The target is a DUF4440 domain-containing protein from Kineosporia.

Target sequence: MDQAWQIEQEFWQASSDEVGPQQWFAKYMETDGFIVLPNRVVNRDDLVHGWHDRKPLKSWTLGEPSFTVIEGGNLVIRYEAHFEADWLPSYDAFITSVYVWGTGHWTLVCRTHTPRGSFPF

Starting minibinder sequence: MYKEMARELMKFKRENPNASPDEIFEEAKKVVRKYYESQGASPEEVEKKVKEANSFKSGFEILLGYNNEDLEEALERFFKFLIKKLDQ

Here is the predicted structure of the unmutated complex.
Amino acid sequence: MDQAWQIEQEFWQASSDEVGPQQWFAKYMETDGFIVLPNRVVNRDDLVHGWHDRKPLKSWTLGEPSFTVIEGGNLVIRYEAHFEADWLPSYDAFITSVYVWGTGHWTLVCRTHTPRGSFPF
Amino acid sequence: MYKEMARELMKFKRENPNASPDEIFEEAKKVVRKYYESQGASPEEVEKKVKEANSFKSGFEILLGYNNEDLEEALERFFKFLIKKLDQ
């Protein structure tokens, strides 16, 4: 559980790096994995190859994680996230990330965003 | 002026109810182009501003995912934020 949460936190750190999170997705996301954003679903190929135009996050904070172990070695991580960027002044969401334990490592199956709080603009 | 930008995009959405988020954002960039042309910007500067707007695509898509009771007002706020950032 702590290892998967560390991997999840590394995503947020990569998202604040100028290089961006593309390598994180390539390393830790299942081939057919996906992210449900507030208005669209994005697959791994798009995240690795197509996610180029946005600037890094300026700041981010994460709430305490909750963990649910699901039969078959799956792990659900739920937490609150807040971030700010030059392209989005304020964003709050509940985040749900599903990891699977494979051959000695955790990989992301999917992540969902449920926007919360005030309209960000 | 931001209200007119919002109204123009709202008209596109009403006329194109099946438009994808990508198509809606491409239209938003056309609205930005018209704005800078109306301000007398050179063709080169207009293209620069429209290209810079691409960095706001993710924020725009997040906006579209909110359950906005007044989407026109939400878009007005977005264009105000966008233009202010582009003018920096």
């Amino acid at each position: 559980m702590d290892q998967a949460w560390q991997i999840e936190q590394e995503f947020w750190q990569a998202s604040s790096d100028e290089v961006g999170p593309q390598q994180w997705f390539a390393k830790y996301m299942e081939t057919d994995g996906f992210i449900v954003l507030p208005n669209r679903v994005v697959n791994r190929d798009d995240l690795v190859h197509g996610w180029h135009d946005r600037k890094p996050l300026k700041s981010w904070t994460l709430g305490e994680p909750s963990f649910t172990v699901i039969e078959g070695g799956n792990l659900v991580i739920r937490y609150e996230a807040h971030f700010e960027a030059d392209w989005l002044p304020s964003y709050d969401a509940f985040i749900t990330s599903v990891y699977v334990w494979g051959t000695g490592h955790w990989t992301l199956v999917c992540r969902t965003h449920t926007p919360r709080g005030s309209f960000p603009f | 002026m931001y209200k007119e930008m919002a109204r123009e995009l709202m008209k596109f959405k009403r006329e194109n109810p099946n438009a994808s988020p990508d198509e809606i954002f491409e239209e938003a960039k056309k609205v930005v182009r018209k704005y800078y042309e109306s301000q007398g910007a050179s063709p080169e500067e207009v293209e620069k501003k429209v290209k810079e707007a691409n960095s706001f695509k993710s924020g725009f898509e997040i906006l579209l995912g909110y359950n906005n009771e007044d989407l026109e007002e939400a878009l007005e706020r977005f264009f105000k934020f966008l233009i202010k950032k582009l003018d920096q």

The structures and binding effects described here, however plausible, are computed predictions and have not been measured.

## Variant 1

Q: Is F56I/G59W predicted to make this a better binder?

A: No, a far worse one than the starting design, which remains the parent (the best design so far). In the binder's helix 3, Phe56 rests against target Trp87, and Gly59 just grazes target Trp87, Leu88 and Phe121. The variant cannot be placed reliably on the target. Tryptophan may not fit in glycine's space, but either replacement could be responsible.

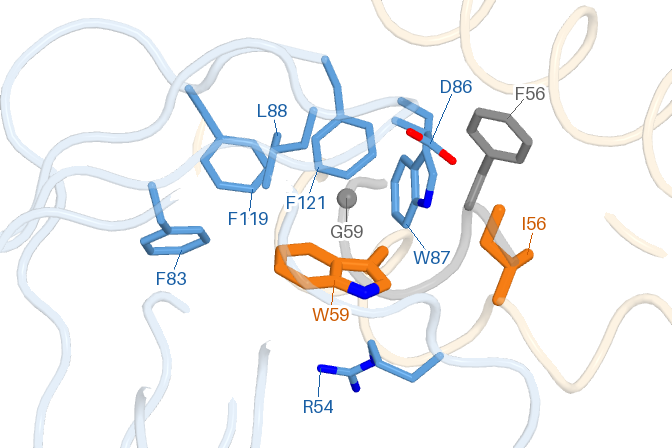
G59W and F56I near target Trp87, Leu88 and Phe121, with old side chains in gray, new ones in orange and target residues in blue. Here and below, any dashes link polar atoms that lie close in one sampled model; the discussion ignores those that don't recur across predictions.

## Variant 2

Q: Does the E61F variant retain less predicted affinity than the parent?

A: Yes, it retains less and is dropped. Binder Glu61, in helix 3, forms a salt bridge with target Arg40. Phenylalanine lies against that arginine but cannot balance its charge, which probably explains the loss. Binder Ile62 also loses contact with target Pro38.

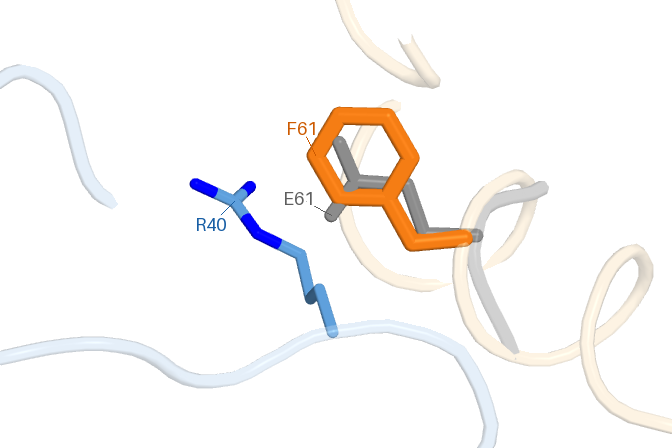
E61F beside target Arg40.

## Variant 3

Q: What's the computed binding verdict on A74D/F81H?

A: Favorable: stronger binding, so this becomes the parent. Both positions are in helix 4. Binder Asp74 touches target Phe119, as alanine did. His81 keeps phenylalanine's contacts with target Pro89 and Phe121, gives up Trp87, and hydrogen-bonds to the backbone of Asp86, which binder Phe56 now also touches. A ring that can hydrogen-bond plausibly suits this loop, though the credit belongs to the pair.

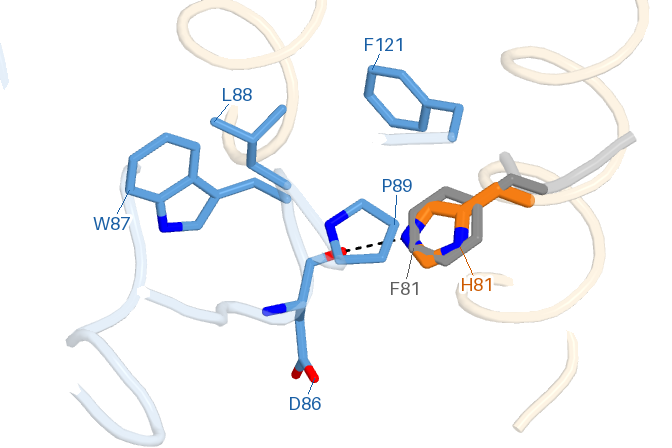
F81H with target Asp86, Trp87, Pro89 and Phe121.

## Variant 4

Q: Is P21K/Y66R expected to improve the binder?

A: No, it makes it much worse, and the parent stays. Binder Pro21, in helix 2, only brushes target Asn39, whereas Tyr66, in a loop, nestles against target Pro115, Phe119 and Pro120. No dependable complex emerges for the variant. Putting a charge on that nonpolar patch is the likelier cause, though neither replacement is tested alone.

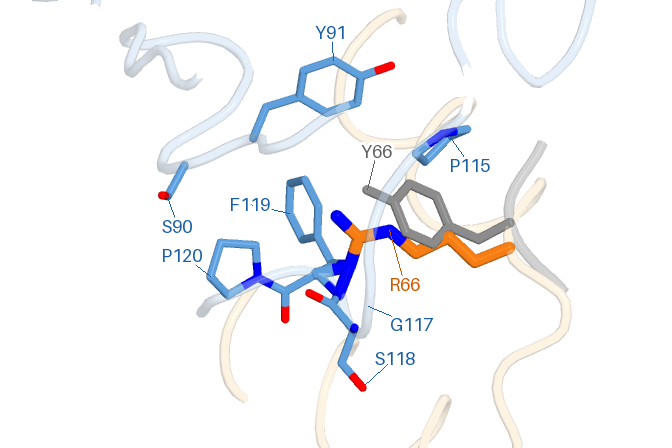
Y66R near target Pro115, Phe119 and Pro120.

## Variant 5

Q: Does S55P/H81F leave the binder with less modelled affinity?

A: Yes, far less, and neither replacement is kept. Binder position 55, in helix 3, shifts its contact from target Asp53 to Lys55, and proline may strain the helix. Phe81 still meets target Pro89 and Phe121 but cannot make histidine's hydrogen bond to Asp86. The salt bridge from binder Lys85 to that aspartate goes too.

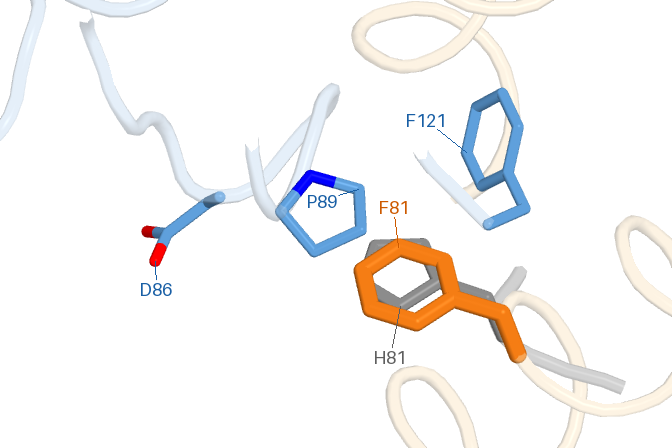
H81F with target Asp86, Pro89 and Phe121.

## Variant 6

Q: What's the predicted verdict on I62W?

A: Favorable: tighter binding, and Trp62 is carried forward. Binder Ile62, in helix 3, contacts target Pro38, Leu88 and Tyr91. Tryptophan keeps these and also reaches Leu37, Phe83, Trp87 and His113, while binder Glu61 gains a backbone hydrogen bond to target Asn39. The broad indole ring seems to fill a largely hydrophobic pocket that isoleucine leaves partly empty.

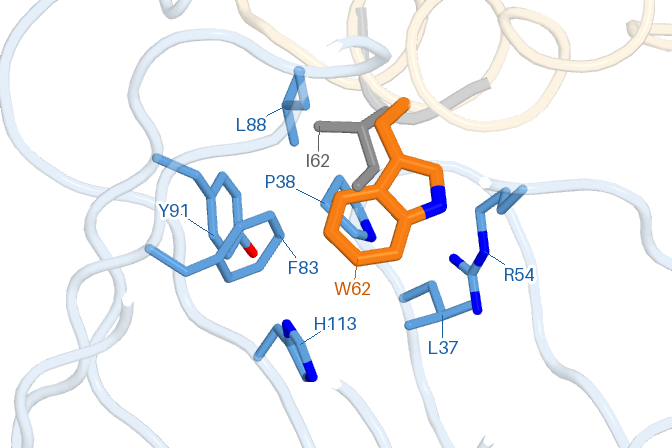
I62W among target Leu37, Pro38, Phe83, Leu88, Tyr91 and His113.

## Variant 7

Q: Does D22E/R77N make a better binder in the prediction?

A: No, a much worse one, so it is set aside. In helix 2, binder Asp22 forms a salt bridge with target Arg40, which the longer Glu22 hardly touches. In helix 4, Arg77 lies along target Phe119 and Phe121 and hydrogen-bonds to the latter's backbone. The shorter asparagine keeps only the packing with Phe121. Binder Glu61 also loses its links to target Asn39 and Arg40, so the cost may arise in several places.

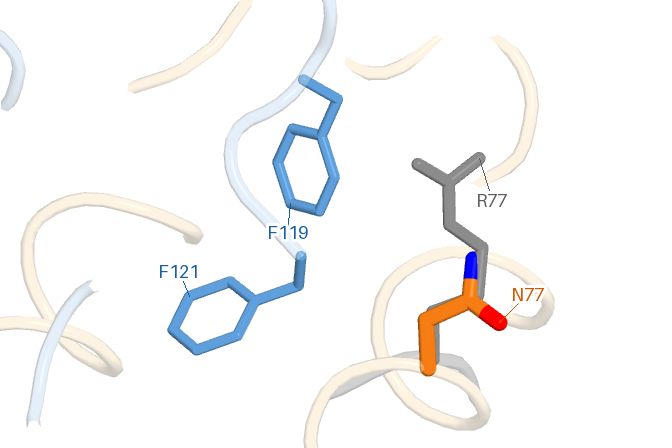
R77N beside target Phe119 and Phe121.

## Variant 8

Q: Does the P21V/L63M variant retain less computed affinity than the parent?

A: No, it holds more and becomes the new parent. Binder Val21 skims target Asn39 as proline did, and Met63, in helix 3, meets target Phe119 and Phe121 as leucine did. Flexible methionine might settle better against those rings, but the contacts neither explain the gain nor show which replacement provides it.

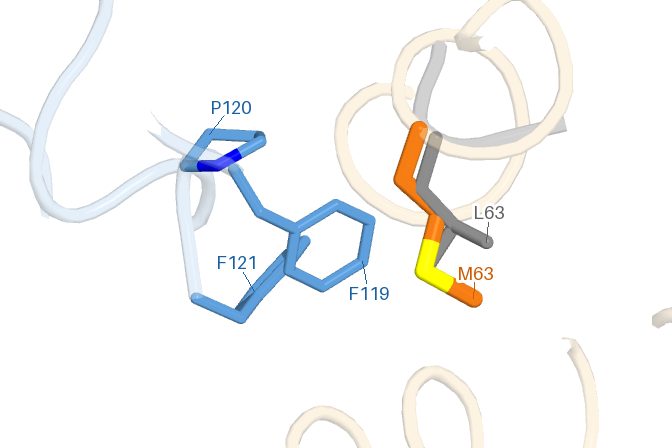
L63M with target Phe119, Pro120 and Phe121.

## Variant 9

Q: What's the modelled binding verdict on F56M?

A: Unfavorable: much weaker binding, so Phe56 stays. Binder Phe56 sits against target Asp86 and Trp87, while methionine keeps Trp87 and trades Asp86 for Phe121. Binder Gly59 gains a backbone hydrogen bond with target Trp87, but the bonds from Glu61 to target Asn39 and from His81 to target Asp86 disappear. The rigid phenyl ring may help seat this loop for its other partners.

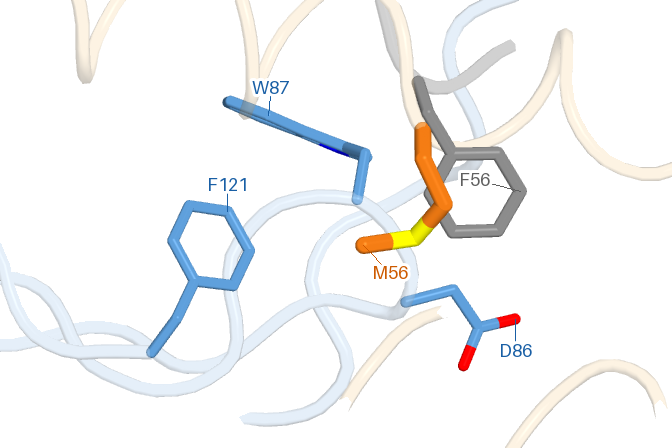
F56M near target Asp86, Trp87 and Phe121.

## Variant 10

Q: Is S55D/W62I predicted to yield a better binder?

A: No, a worse one, and it is discarded. Binder Ser55 rests on target Asp53, whereas aspartate, possibly repelled by the like charge, makes only glancing contacts there and nearby. Ile62 reaches just target Pro38, Leu88 and Tyr91. Binder Tyr66 picks up target Tyr91, but Glu61 loses its bond to Asn39. The emptier pocket could account for the decline by itself.

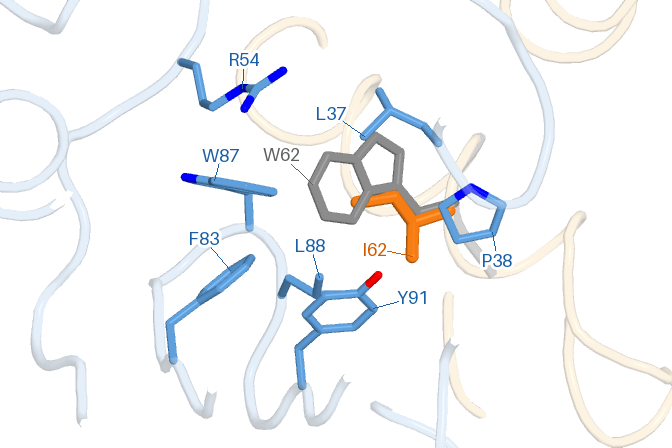
W62I among target Leu37, Pro38, Phe83, Trp87, Leu88 and Tyr91.

## Variant 11

Q: Is M63L/H81F expected to retain less affinity than the parent?

A: Yes, much less, and the parent stands. The variant has no trustworthy binding position. It removes binder Met63 from beside target Phe119 and Phe121, along with the histidine that hydrogen-bonds to target Asp86. Leu63 and Phe81 both contact the target in the starting design, so their effect apparently depends on the surrounding sequence.

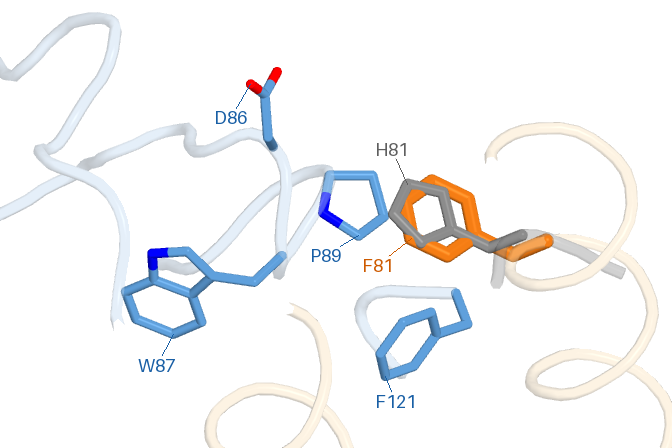
H81F near target Asp86, Trp87, Pro89 and Phe121.

## Variant 12

Q: What's the computed verdict on W62I alone?

A: Unfavorable: weaker binding, so Trp62 remains. Binder Ile62 again falls short of target Leu37, Phe83, Trp87 and His113. Glu61 loses its backbone bond to target Asn39, and a new contact between binder Tyr66 and target Tyr91 does not compensate. This isolated reversal mirrors variant 6 and supports a large aromatic side chain here.

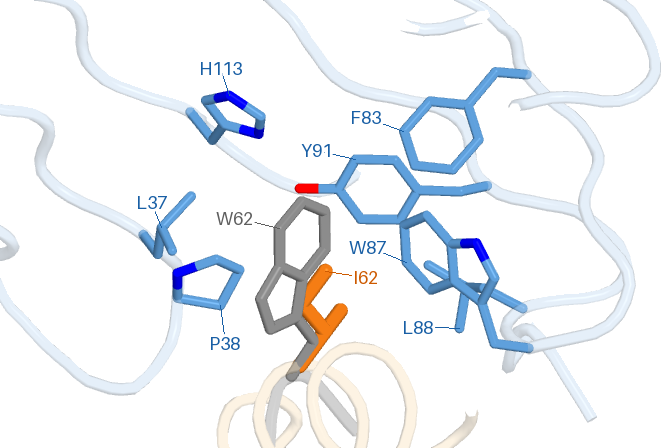
W62I with target Leu37, Pro38, Phe83, Trp87, Leu88, Tyr91 and His113.

## Variant 13

Q: Does M63W/R77M make a better binder, as modelled?

A: No, a far worse one that is not kept. Binder Met63 and Arg77 both lean on target Phe119 and Phe121, and with both replaced, the complex is too uncertain to interpret. Tryptophan may crowd those rings, and methionine cannot reproduce arginine's hydrogen bond to the Phe121 backbone.

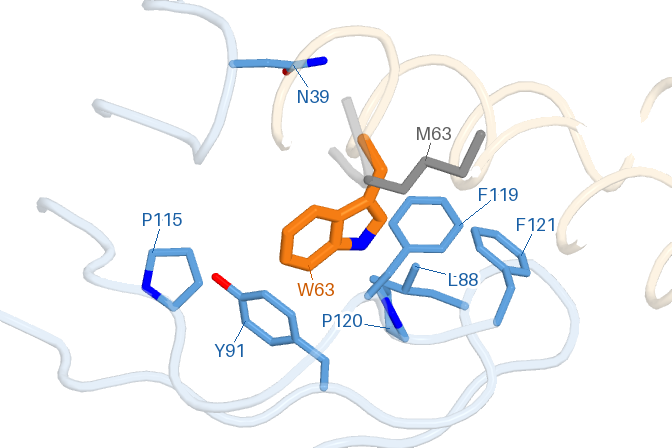
M63W near target Leu88, Tyr91, Phe119 and Phe121.

## Variant 14

Q: Does the L71D/D74A variant retain less predicted affinity?

A: Yes, far less, so the parent is unchanged. Binder position 71, in helix 4, has no consistent target contact as either residue. Ala74 touches target Phe119 as aspartate does, but binder Arg77 loses that ring. Asp74 might help position the arginine, or a charge at 71 might unsettle the binder's fold. The contacts cannot decide between these.

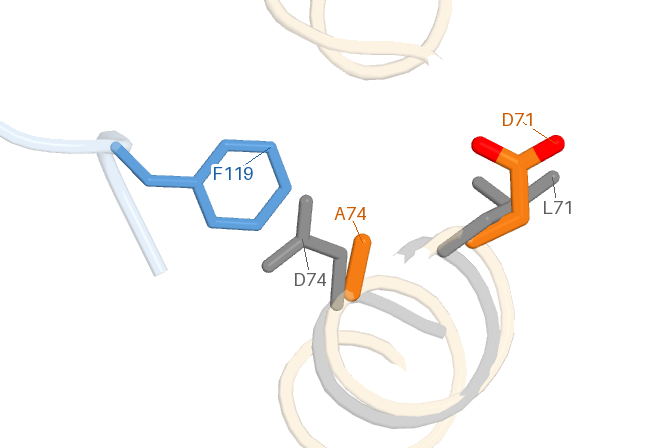
D74A and L71D, shown with target Phe119.

## Variant 15

Q: What's the expected binding verdict on S55K/F56H?

A: Unfavorable: weaker binding, and both are dropped. Binder Lys55 keeps serine's contact with target Asp53 but also meets the target's own Lys55, a like charge. Binder His56 holds on to target Asp86 and loses Trp87. The smaller, more polar ring may be a poorer partner for that tryptophan, although either replacement could contribute.

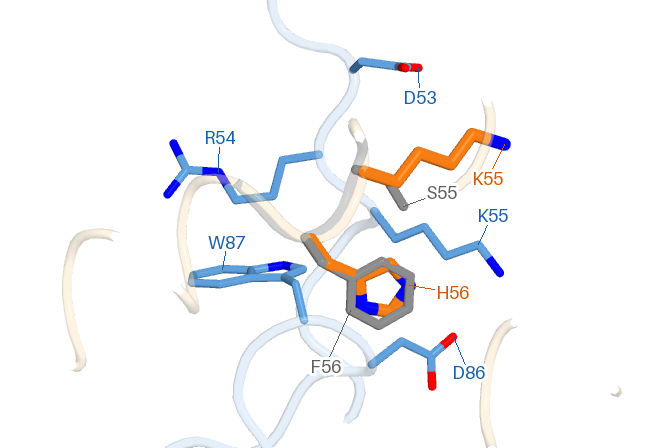
S55K and F56H near target Asp53, Lys55, Asp86 and Trp87.

## Variant 16

Q: Is F56D/D74S predicted to make the binder better?

A: No, much worse, and the parent is retained. Binder Asp56 scarcely reaches target Asp86 and Trp87, and brings a negative charge near an acidic residue. Ser74 exchanges contact with target Phe119 for a hydrogen bond to the Phe121 backbone. Nearby, binder Trp62 gains target Phe119 while Arg77 loses it, and Tyr66 leaves target Pro120 and bonds to the Gly117 backbone. Given variant 9, losing Phe56 is a likely contributor.

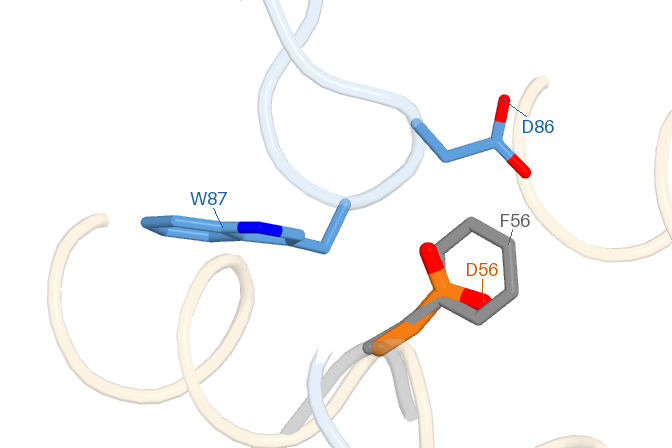
F56D beside target Asp86 and Trp87.

## Variant 17

Q: Does G65T leave less computed affinity than the parent has?

A: Yes, it leaves less, so Gly65 stays. Binder Gly65, at the end of helix 3, lightly touches target Pro38 and Asn39. Threonine presses against both, and binder Glu61 and Trp62 form new hydrogen bonds to Asn39. However, Glu61 loses its original backbone bond and its salt bridge with target Arg40, and Trp62 loses target His113. The added bulk seems to displace more valuable interactions.

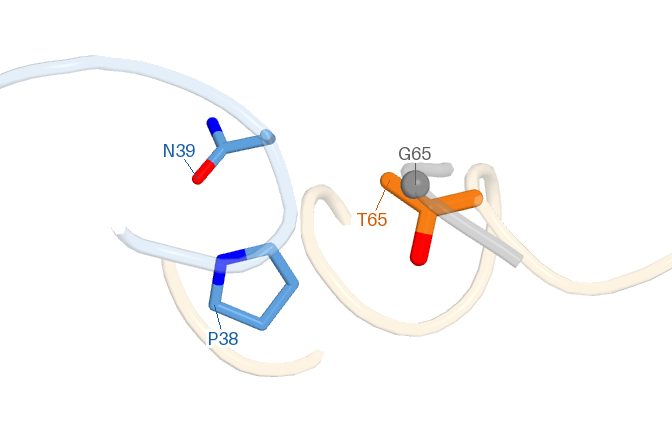
G65T beside target Pro38 and Asn39.

## Variant 18

Q: What's the predicted binding verdict on L64F/Y66L?

A: Unfavorable: far weaker binding, and neither is adopted. Binder Phe64, in helix 3, is as marginal a neighbor of target Asn39 as leucine is. Leu66 keeps target Pro115 and Pro120 but loses tyrosine's contact with Phe119. That missing aromatic pairing is the more likely cause, and a regained salt bridge from binder Asp22 to target Arg40 does not offset the loss.

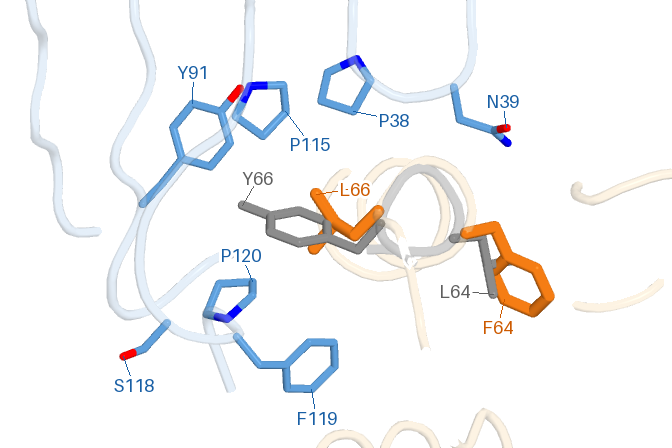
Y66L and L64F near target Asn39, Pro115, Phe119 and Pro120.

## Variant 19

Q: Is L64T/D74S modelled as a better binder?

A: No, a worse one, and the parent stays. Binder Thr64 forms a hydrogen bond with target Asn39, which leucine only brushes, but Glu61 loses its backbone bond to the same residue. Ser74 still touches target Phe119. One hydrogen bond essentially replaces another, so the contacts do not clearly explain the decline.

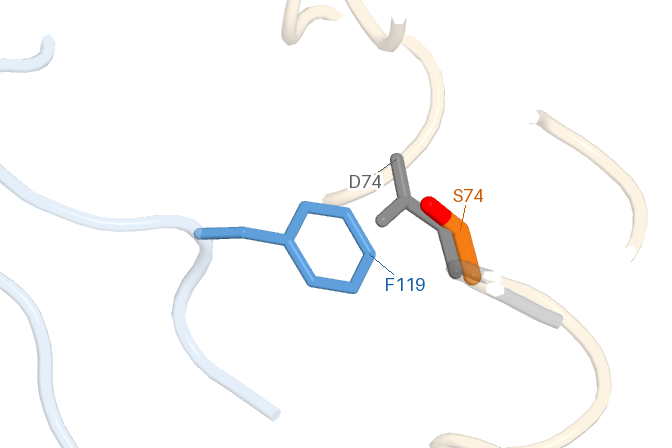
D74S beside target Phe119.

## The resulting design

The best design is variant 8, which carries P21V/I62W/L63M/A74D/F81H. It has a confidently modelled interface and is predicted to bind far better than the starting design.

Final sequence: MYKEMARELMKFKRENPNASVDEIFEEAKKVVRKYYESQGASPEEVEKKVKEANSFKSGFEWMLGYNNEDLEEDLERFFKHLIKKLDQ

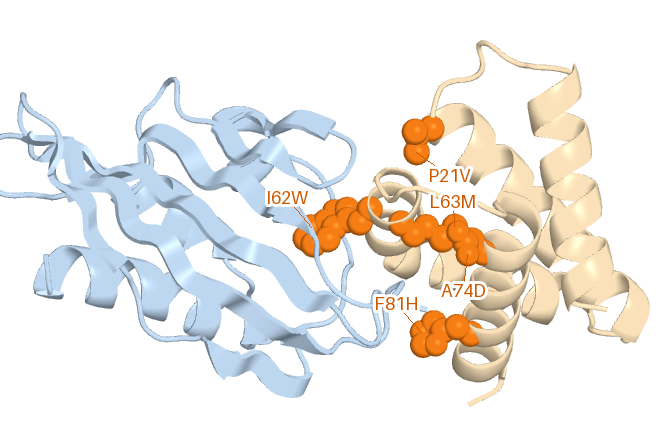
The whole final complex, with the target in pale blue, the binder in pale orange and side chains that differ from the start as orange spheres.

## What this target wants

The predictions favor a hydrophobic and aromatic center. The clearest preferences, each tested alone, are binder Trp62 in the pocket lined by target Leu37, Pro38, Phe83, Trp87, Leu88, Tyr91 and His113, and binder Phe56 against target Asp86 and Trp87. Single replacements also support an acidic residue at 61, facing target Arg40, and glycine at 65, beside target Pro38 and Asn39.

The other preferences come from paired replacements and are less certain. The target's tail, from Pro115 to Phe121, appears to suit aromatic Tyr66, flexible Met63 and Arg77, which can both pack and hydrogen-bond. Binder Asp74 touches this tail too, as does the untested Phe78. At 81, the predictions favor histidine, whose ring can also bond to the backbone of target Asp86.

The predictions argue against shrinking Trp62, replacing Phe56 or removing the charge at 61. More tentatively, they disfavor bulky rings at 59 and 63, proline or a charge at 55, and a nonaromatic residue at 66. Around target Asn39, they give no reward to new hydrogen bonds that come at the expense of existing ones.